The target is a DUF4377 domain-containing protein from Bacteroidia, and the sequence shown may be one domain of it. The binding site is made largely of loops and short helices, taking in the stretch from F26 to E31 and much of the region from I102 to Q130.

Target sequence: MGCKDDNEYSDQVEGYIVGSFIADEFNTKGEATGNKTERGYCILLEGSENNAMNFYSFNIPEGLFSFPDEILTPDYNGDNCGPSFFPDSLKYAYKISFKYQIVSTQDEVPFVTGACRAMLASFPWENYDQVMVTETSKSEP

The starting design is a 71-residue helical minibinder: GYEGWTEAEYIREELYLRRMVKIYRHLLRDAEAAGSGAAEAHRRTLAELREMLREHLEAFARYLERVAAEQ

Backbone model:
């Protein structure tokens, strides 16, 4: 007998907001809804060095940080098919303490980032999970 | 890609294949953690899905180039 609860939140962990994006929403037929997503934030867990991020979330609390305009601009209409990552000098500047839960793939927000039509190799979004966060606060870097 | 596809059909297929890759990433992770014999089958399916996604994205890129050239 084995019951697994896939929707449990993690223990409290620490990580960094390392990038952001705003994307176009699509329906299940592949048609643009005309809406943009909420701003998504890319999260790198403390002690993880393998890639640019571990996962992303649309529910980071508003006003948690006062980001400089230039690191969020031009997220809306950037030239890439992926997120706008912060410059290396700010990679560890925005530390958070939080719990996370992986969103089931059937419940994910479907989106496409930007109009990067010249890209032959799009950002590999399928390698990263969408998460919900809770108990989220600033942490000292 | 499929001749006569609209941009919406290319996007629908992209979203579907990315979702299927995520599903099989999770199935493989769970099977490996459990020591299940299903892990090998999931690994093969995941590899196939990643190849399908790659081929699809190439087809979509060619579609977008063709549309741009047609004005």
């Amino acid at each position: 007998m084995g019951c697994k609860d896939d929707n449990e939140y993690s223990d409290q962990v620490e990580g960094y907001i390392v990038g952001s994006f705003i994307a176009d929403e699509f329906n299940t037929k592949g048609e643009a809804t005309g809406n943009k997503t909420e701003r998504g934030y890319c999260i790198l867990l403390e002690g993880s060095e393998n890639n640019a991020m571990n996962f992303y979330s649309f529910n980071i609390p508003e006003g948690l940080f006062s980001f400089p305009d230039e690191i969020l601009t031009p997220d809306y209409n950037g030239d890439n098919c992926g997120p706008s990552f912060f410059p290396d000098s700010l990679k560890y500047a925005y530390k958070i303490s939080f719990k996370y839960q992986i969103v089931s793939t059937q419940d994910e927000v479907p989106f496409v980032t930007g109009a990067c039509r010249a890209m032959l190799a799009s950002f590999p979004w399928e390698n990263y999970d969408q998460v919900m966060v809770t108990e989220t606060s600033k942490s000292e870097p | 890609g499929y001749e006569g596809w609209t941009e919406a059909e290319y996007i629908r297929e992209e979203l579907y294949l990315r979702r299927m890759v995520k599903i099989y990433r999770h199935l493989l992770r769970d099977a490996e953690a459990a020591g299940s014999g299903a892990a090998e089958a999931h690994r093969r399916t995941l590899a196939e899905l990643r190849e399908m996604l790659r081929e699809h994205l190439e087809a979509f890129a060619r579609y977008l180039e063709r549309v741009a050239a047609e004005q």

All structures and binding effects described here are computed, not measured in a laboratory. Each candidate is made from, and compared with, the best design so far, called the incumbent. Mutations always refer to the binder, and target residues are identified as such.

## Candidate 1

How do R19K and L53I compare with the starting design?

They rank about the same, so the start remains the incumbent. In helix 1, R19 lies against target T105 and Q106, whereas the shorter lysine only grazes T105. In helix 2, isoleucine takes over leucine's packing against target E126. Both swaps preserve the side chain's character.

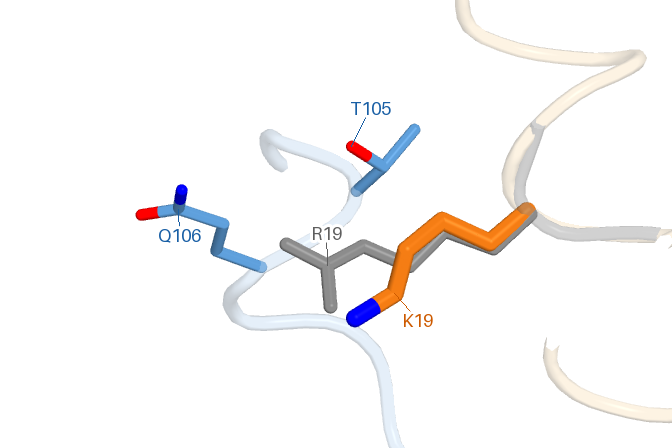
R19K beside target T105 and Q106, with the old side chain gray, the new one orange and target residues blue. In every panel, a dashed line is a polar contact in that particular model; some don't hold up in repeat predictions, and the text doesn't count them.

## Candidate 2

What happens with A8S and I23E, both in helix 1?

The modelled interface improves, and this candidate becomes the incumbent. I23 can only pack against target T105, while glutamate both packs and hydrogen-bonds to it, a plausible source of the gain. A8 brushes target G30, and serine makes no steady contact in this model. Neither mutation is tested alone.

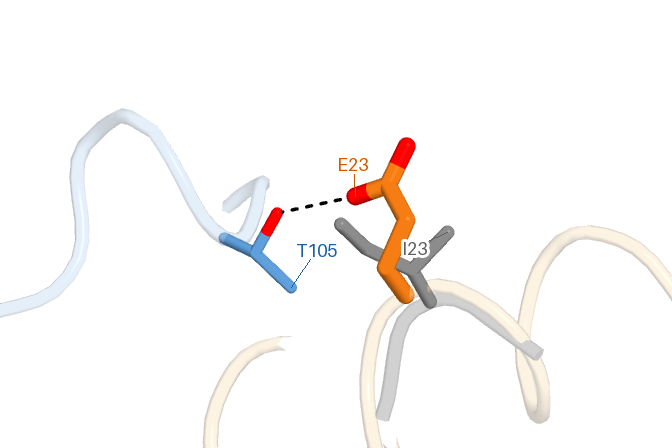
I23E next to target T105.

## Candidate 3

Where does a design with K22S and R29D rank?

It ranks far worse. K22, in helix 1, forms a salt bridge with target E108, hydrogen-bonds to Y56 and the Y128 backbone, and packs against T105, E108 and E126. Serine is too short and uncharged to replace it. R29 gives up only glancing contact with target D6 and I102, so losing the lysine is the likelier cause.

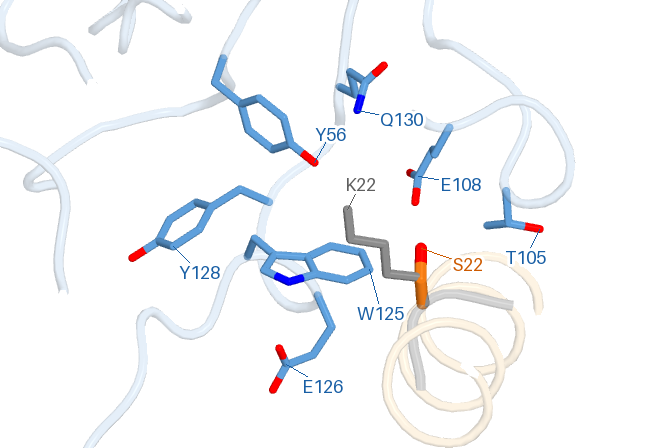
K22S among target Y56, T105, E108, E126 and Y128.

## Candidate 4

What do R19Q, R25H and F60R do together?

They are expected to reduce affinity sharply. R25, in helix 1, bonds to the target's E126 backbone, packs against N127 and pairs with D129. Histidine, shorter and mostly neutral, only skims D129, which probably explains much of the drop. Q19 loosens the contact with target T105, while position 60 trades a faint touch on target R117 for one on G114.

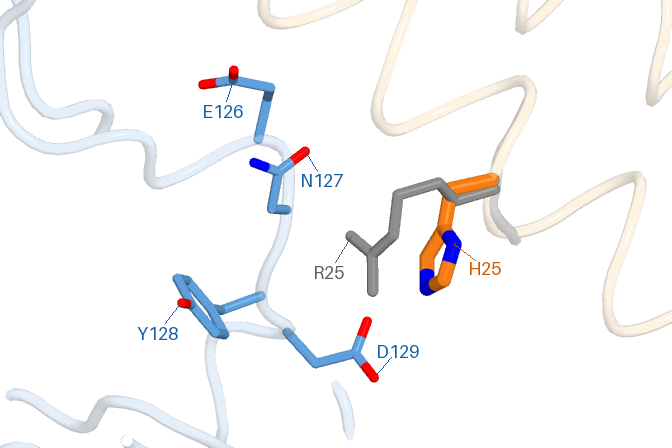
R25H with target E126, N127, Y128 and D129.

## Candidate 5

What is the effect of E9D, E14L and E55V?

The design ranks better and becomes the incumbent, adding these mutations to A8S and I23E. Positions 9 and 55 have no steady target contact before or after, while L14 newly grazes target V112.

Nearby, binder R18 exchanges its bonds to target S122, F123 and E126 for a hydrogen bond to the F111 backbone and packing against W125. Removing the charge at position 14 may let R18 resettle, and may suit an acidic target, but no mutation can be credited individually.

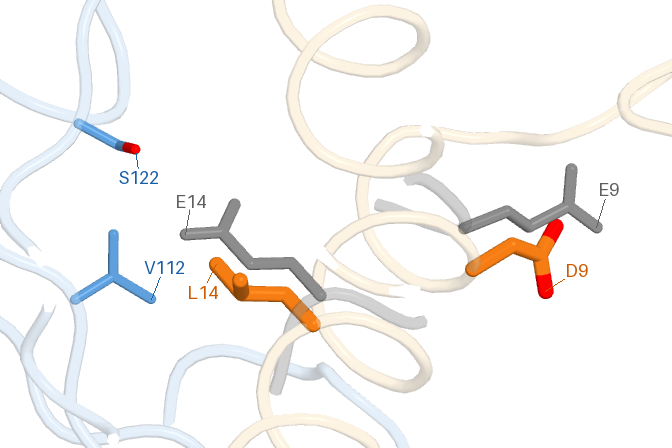
E14L and E9D, with target V112 and S122.

## Candidate 6

Do V21I and E51R alter the ranking?

Not appreciably, and the incumbent stays. Isoleucine rests against target E126 just as valine does, so this helix 1 position appears to have room for an extra carbon. Position 51 makes no steady target contact with either charge. Binder L15 loses its packing on target P110 without evident cost.

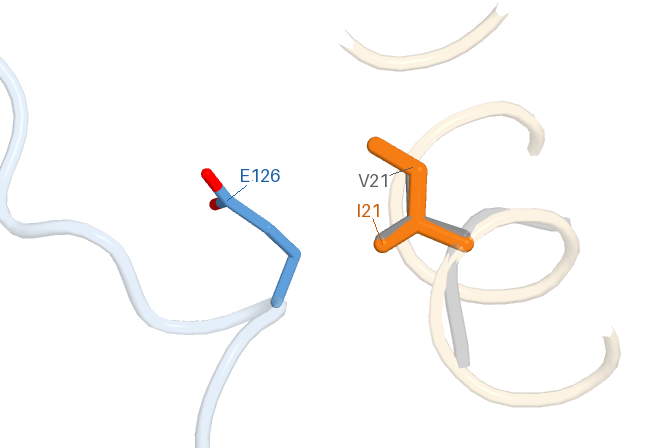
V21I against target E126.

## Candidate 7

How does helix 1 respond to I11Q, R12L and R19M?

The modelled interface deteriorates greatly. I11 packs against target F26 and G30; glutamine contacts F26 and V112, placing a polar amide against nonpolar side chains. L12 keeps the contact with target K29 and adds G30, while M19 hardly reaches T105.

Elsewhere, L15 leaves target P110, E23 stops packing on T105, and R18 swaps the F111 backbone for E126. Polarity at position 11 may contribute, but the causes cannot be separated.

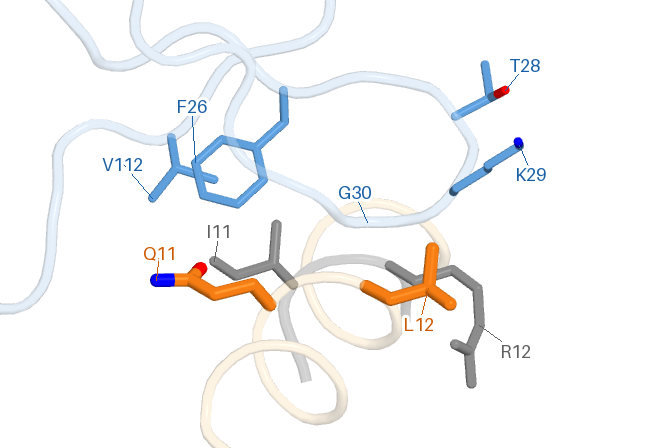
I11Q and R12L near target F26, K29, G30 and V112.

## Candidate 8

What follows from E23T and A33W?

The ranking is essentially unchanged, so neither is kept. Threonine preserves the hydrogen bond to target T105 but loses glutamate's packing, suggesting that hydrogen bonding matters more here than length or charge. A33 just brushes target C3, and the much larger tryptophan finds no steady partner.

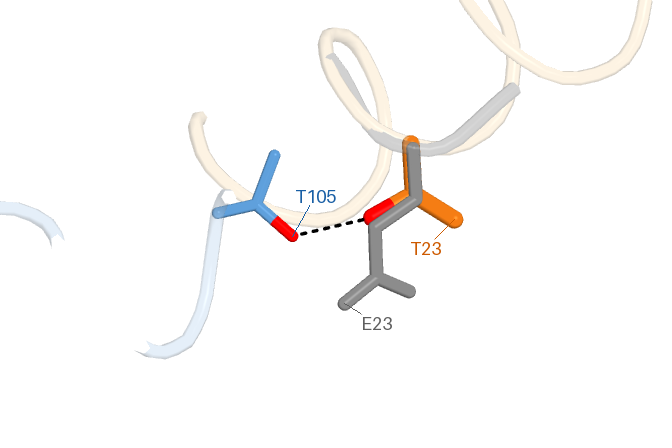
E23T beside target T105.

## Candidate 9

How does the pair L15R and R25Q fare?

A large loss of affinity is predicted. Position 15 exchanges nonpolar packing on target P110 for a hydrogen bond to the N27 backbone. Q25 still bonds to the target's E126 backbone but loses N127 and, being neutral, the D129 salt bridge. Binder R18 also lets go of target F111 and W125 as it pairs with E126, and R50 releases N127. Either mutation could be responsible.

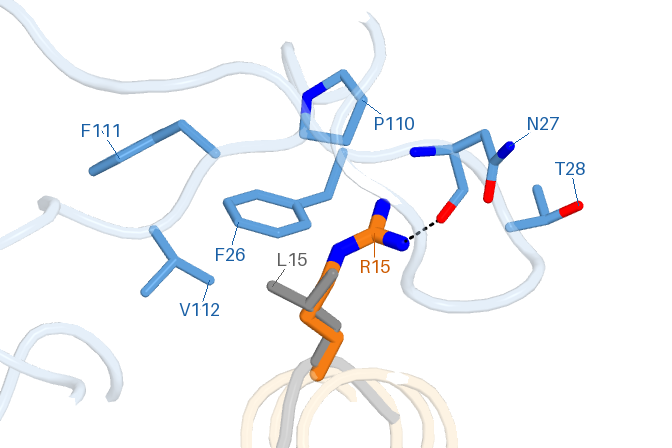
L15R near target F26, N27 and P110.

## Candidate 10

What comes of combining L15E, R19H and R25H?

The combination ranks far worse, and the prediction cannot place the binder reliably, so no new contacts can be described. The replaced residues engage target P110, T105 and the E126 to D129 stretch, respectively. Disturbing these together, while adding negative charge against an acidic target, may be too much.

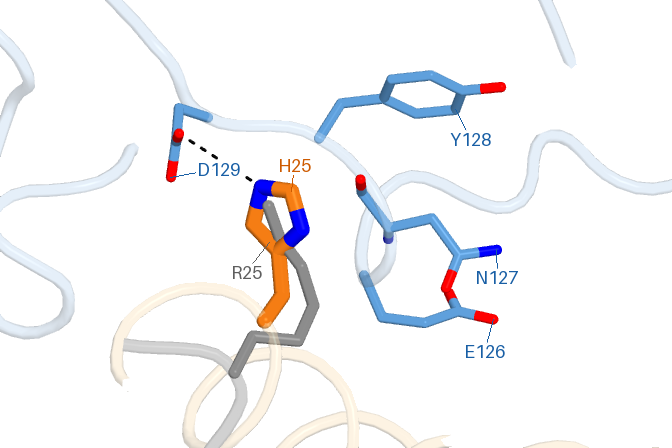
R25H and target E126, N127, Y128 and D129.

## Candidate 11

What do K22R, R25K and A61I mean for the interface?

It deteriorates markedly in the model, although both positive charges remain. R22 keeps the salt bridge with target E108 but loses lysine's other contacts. K25 retains only a bond to the target's N127 backbone. In helix 2, I61 packs on target L120 as alanine does. Shape probably matters alongside charge, since lysine's compact tip and arginine's broad, flat one bond in different geometries.

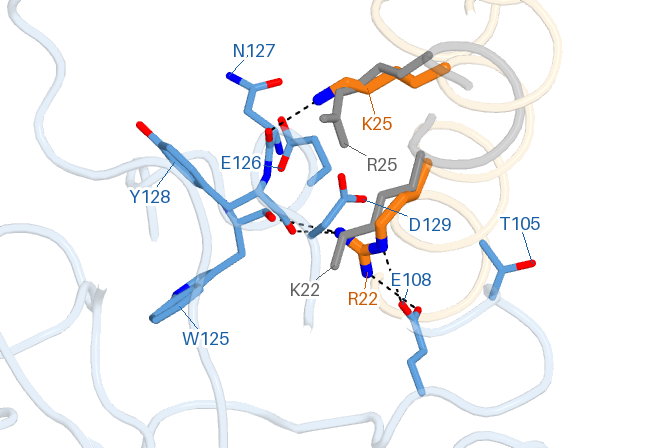
K22R and R25K with target T105, E108, E126, N127 and D129.

## Candidate 12

How do K22H and L57Q affect the design?

It ranks far worse. Histidine offers a hydrogen bond to target E108 in place of lysine's salt bridge and wider network. The binder shifts position, and R18 loses the target's F111 backbone. Position 57, in helix 2, merely moves from grazing target S122 to grazing E126, so K22H is the stronger suspect.

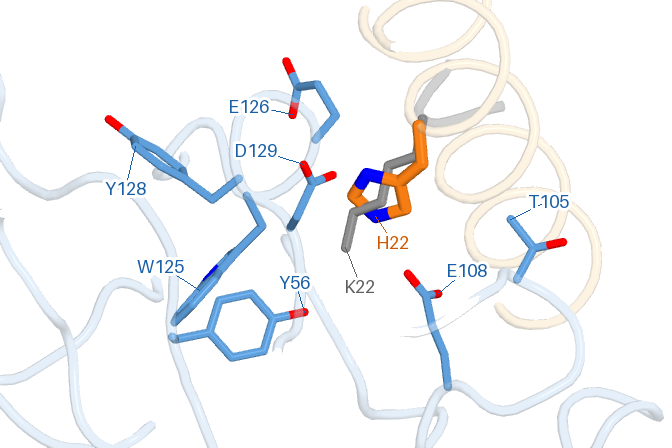
K22H among target Y56, T105, E108, E126 and Y128.

## Candidate 13

Where do R19S and L57N leave the ranking?

They leave it about level, and the incumbent is retained. Serine keeps only a trace of arginine's contact with target T105, and N57 skims target L120 instead of S122. Position 19 thus seems to need neither length nor charge. Tolerance of an amide at 57 also supports blaming K22H for the previous result.

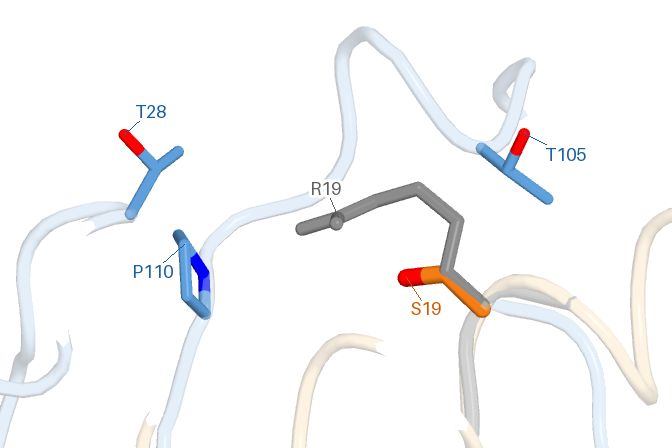
R19S near target T28, T105 and P110.

## Candidate 14

What is predicted for S8T, R19Y and V21H?

Affinity is expected to fall steeply. In the incumbent's model, S8 hydrogen-bonds to the backbone of target G30, whereas threonine only packs there. Y19 lies against target T105 and Q106, and H21 still contacts E126. Binder E23 loses its packing on T105, and R50 its bond to target N127. The rings may crowd their neighbors, but the contacts do not fully explain so large a drop.

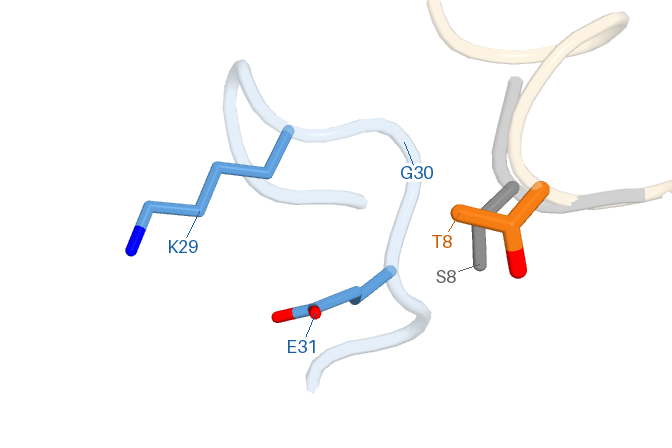
S8T beside target K29, G30 and E31.

## Candidate 15

How does helix 1 fare with I11S, L15N and H26F?

The design ranks far worse, despite some new contacts. S11 scarcely reaches target F26 and G30, where isoleucine packs. N15 leaves target P110, packs by F26, and hydrogen-bonds to T113 and the G30 backbone. Binder position 26 trades its hydrogen bond with target D129 for packing on I102, S104 and T105, and R18 moves from F111 to S122 and F123. The additions apparently cannot offset the losses.

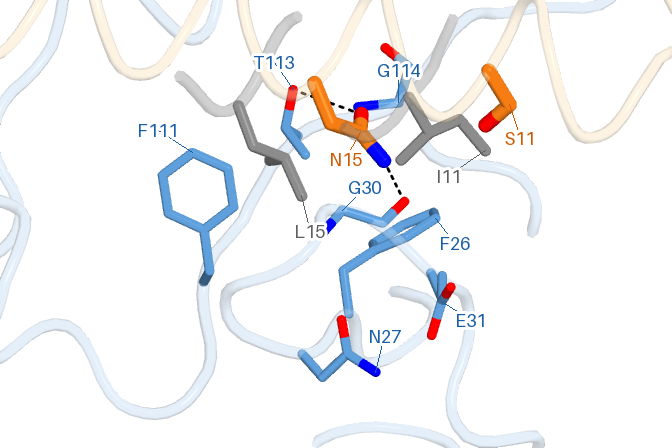
L15N and I11S with target F26, G30, F111 and T113.

## Candidate 16

What results from I11M, D30L and L53R?

The modelled interface deteriorates severely. M11 keeps isoleucine's contacts and adds target V112, while L30 loses aspartate's contact with target C3. R53 still packs on target E126, adding a salt bridge to it and a bond to the F123 backbone.

Binder R29 gains target D129, but H26 loses it, and R25 loses the E126 backbone. The long arginine at 53 may disturb this network, though the cause is not isolated.

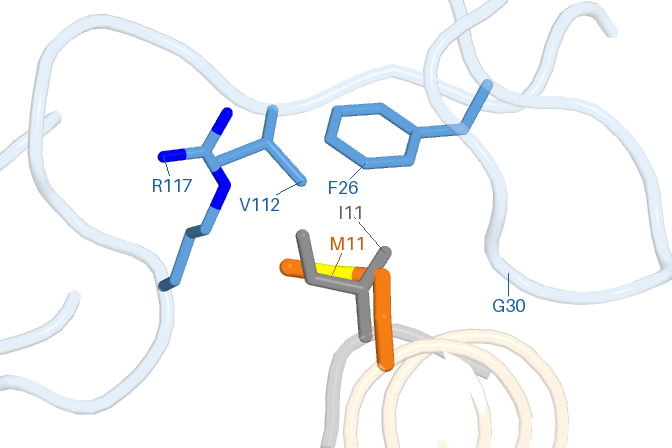
I11M among target F26, G30, V112 and R117.

## Candidate 17

How do S8D and V21G compare with the incumbent?

They rank worse, though not drastically. Aspartate cannot donate serine's hydrogen bond to the target's G30 backbone. Glycine has no side chain to rest on target E126 and tends to destabilize helices. Binder I11, R12 and R25 also lose contacts with target G30, K29 and N127, respectively, suggesting a looser helix 1.

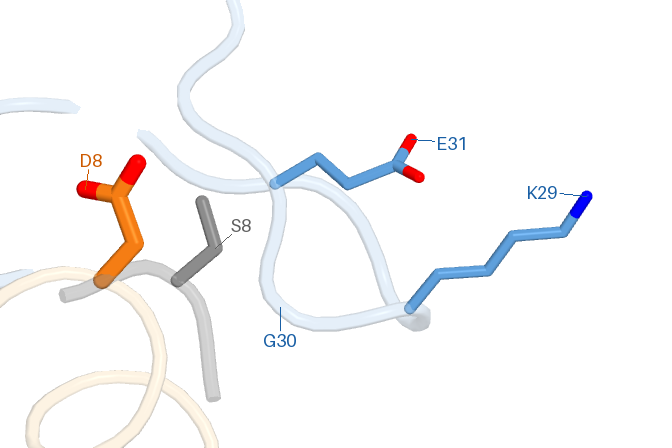
S8D near target K29, G30 and E31.

## What the target wants

The best design overall is candidate 5, carrying A8S, E9D, E14L, I23E and E55V. It ranks far better than the start, and its interface is predicted with confidence.

Final sequence: GYEGWTESDYIRELLYLRRMVKEYRHLLRDAEAAGSGAAEAHRRTLAELREMLRVHLEAFARYLERVAAEQ

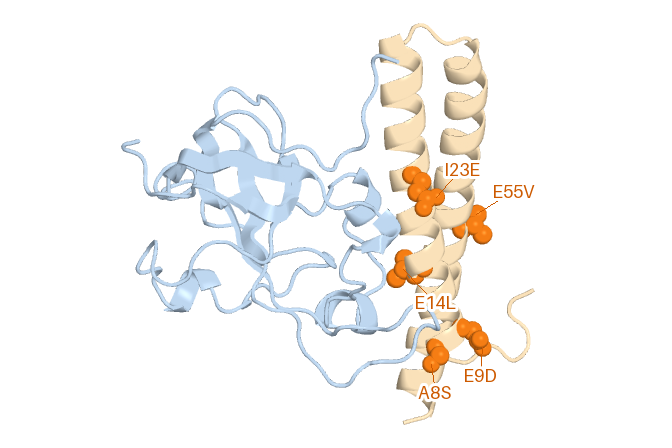
The whole final complex, with the target pale blue, the binder pale orange and side chains that differ from the start as orange spheres.

The predictions favor a helix that presents lysine at 22 to target Y56, E108 and Y128, and arginine at 25 to E126, N127 and D129. Every candidate replacing either ranks far worse, even with charge preserved, although other mutations always accompany the change. Binder R18, H26 and R50 support this region, and E7 pairs with target R117.

Around that core, the models favor isoleucine at 11 against target F26, leucine at 15 by P110, and modest nonpolar side chains at 21 and 53 against E126. They also favor serine at 8 by target G30 and a hydrogen-bonding residue at 23 for T105. Leucine at 14 may help indirectly, while 19, 33, 51 and 57 tolerate at least some substitutions.

The predictions argue against polar residues at 11 and 15, glycine or histidine at 21, and arginine at 53, each seen only in combination. Above all, they discourage gaining new contacts at the expense of the network around binder K22 and R25.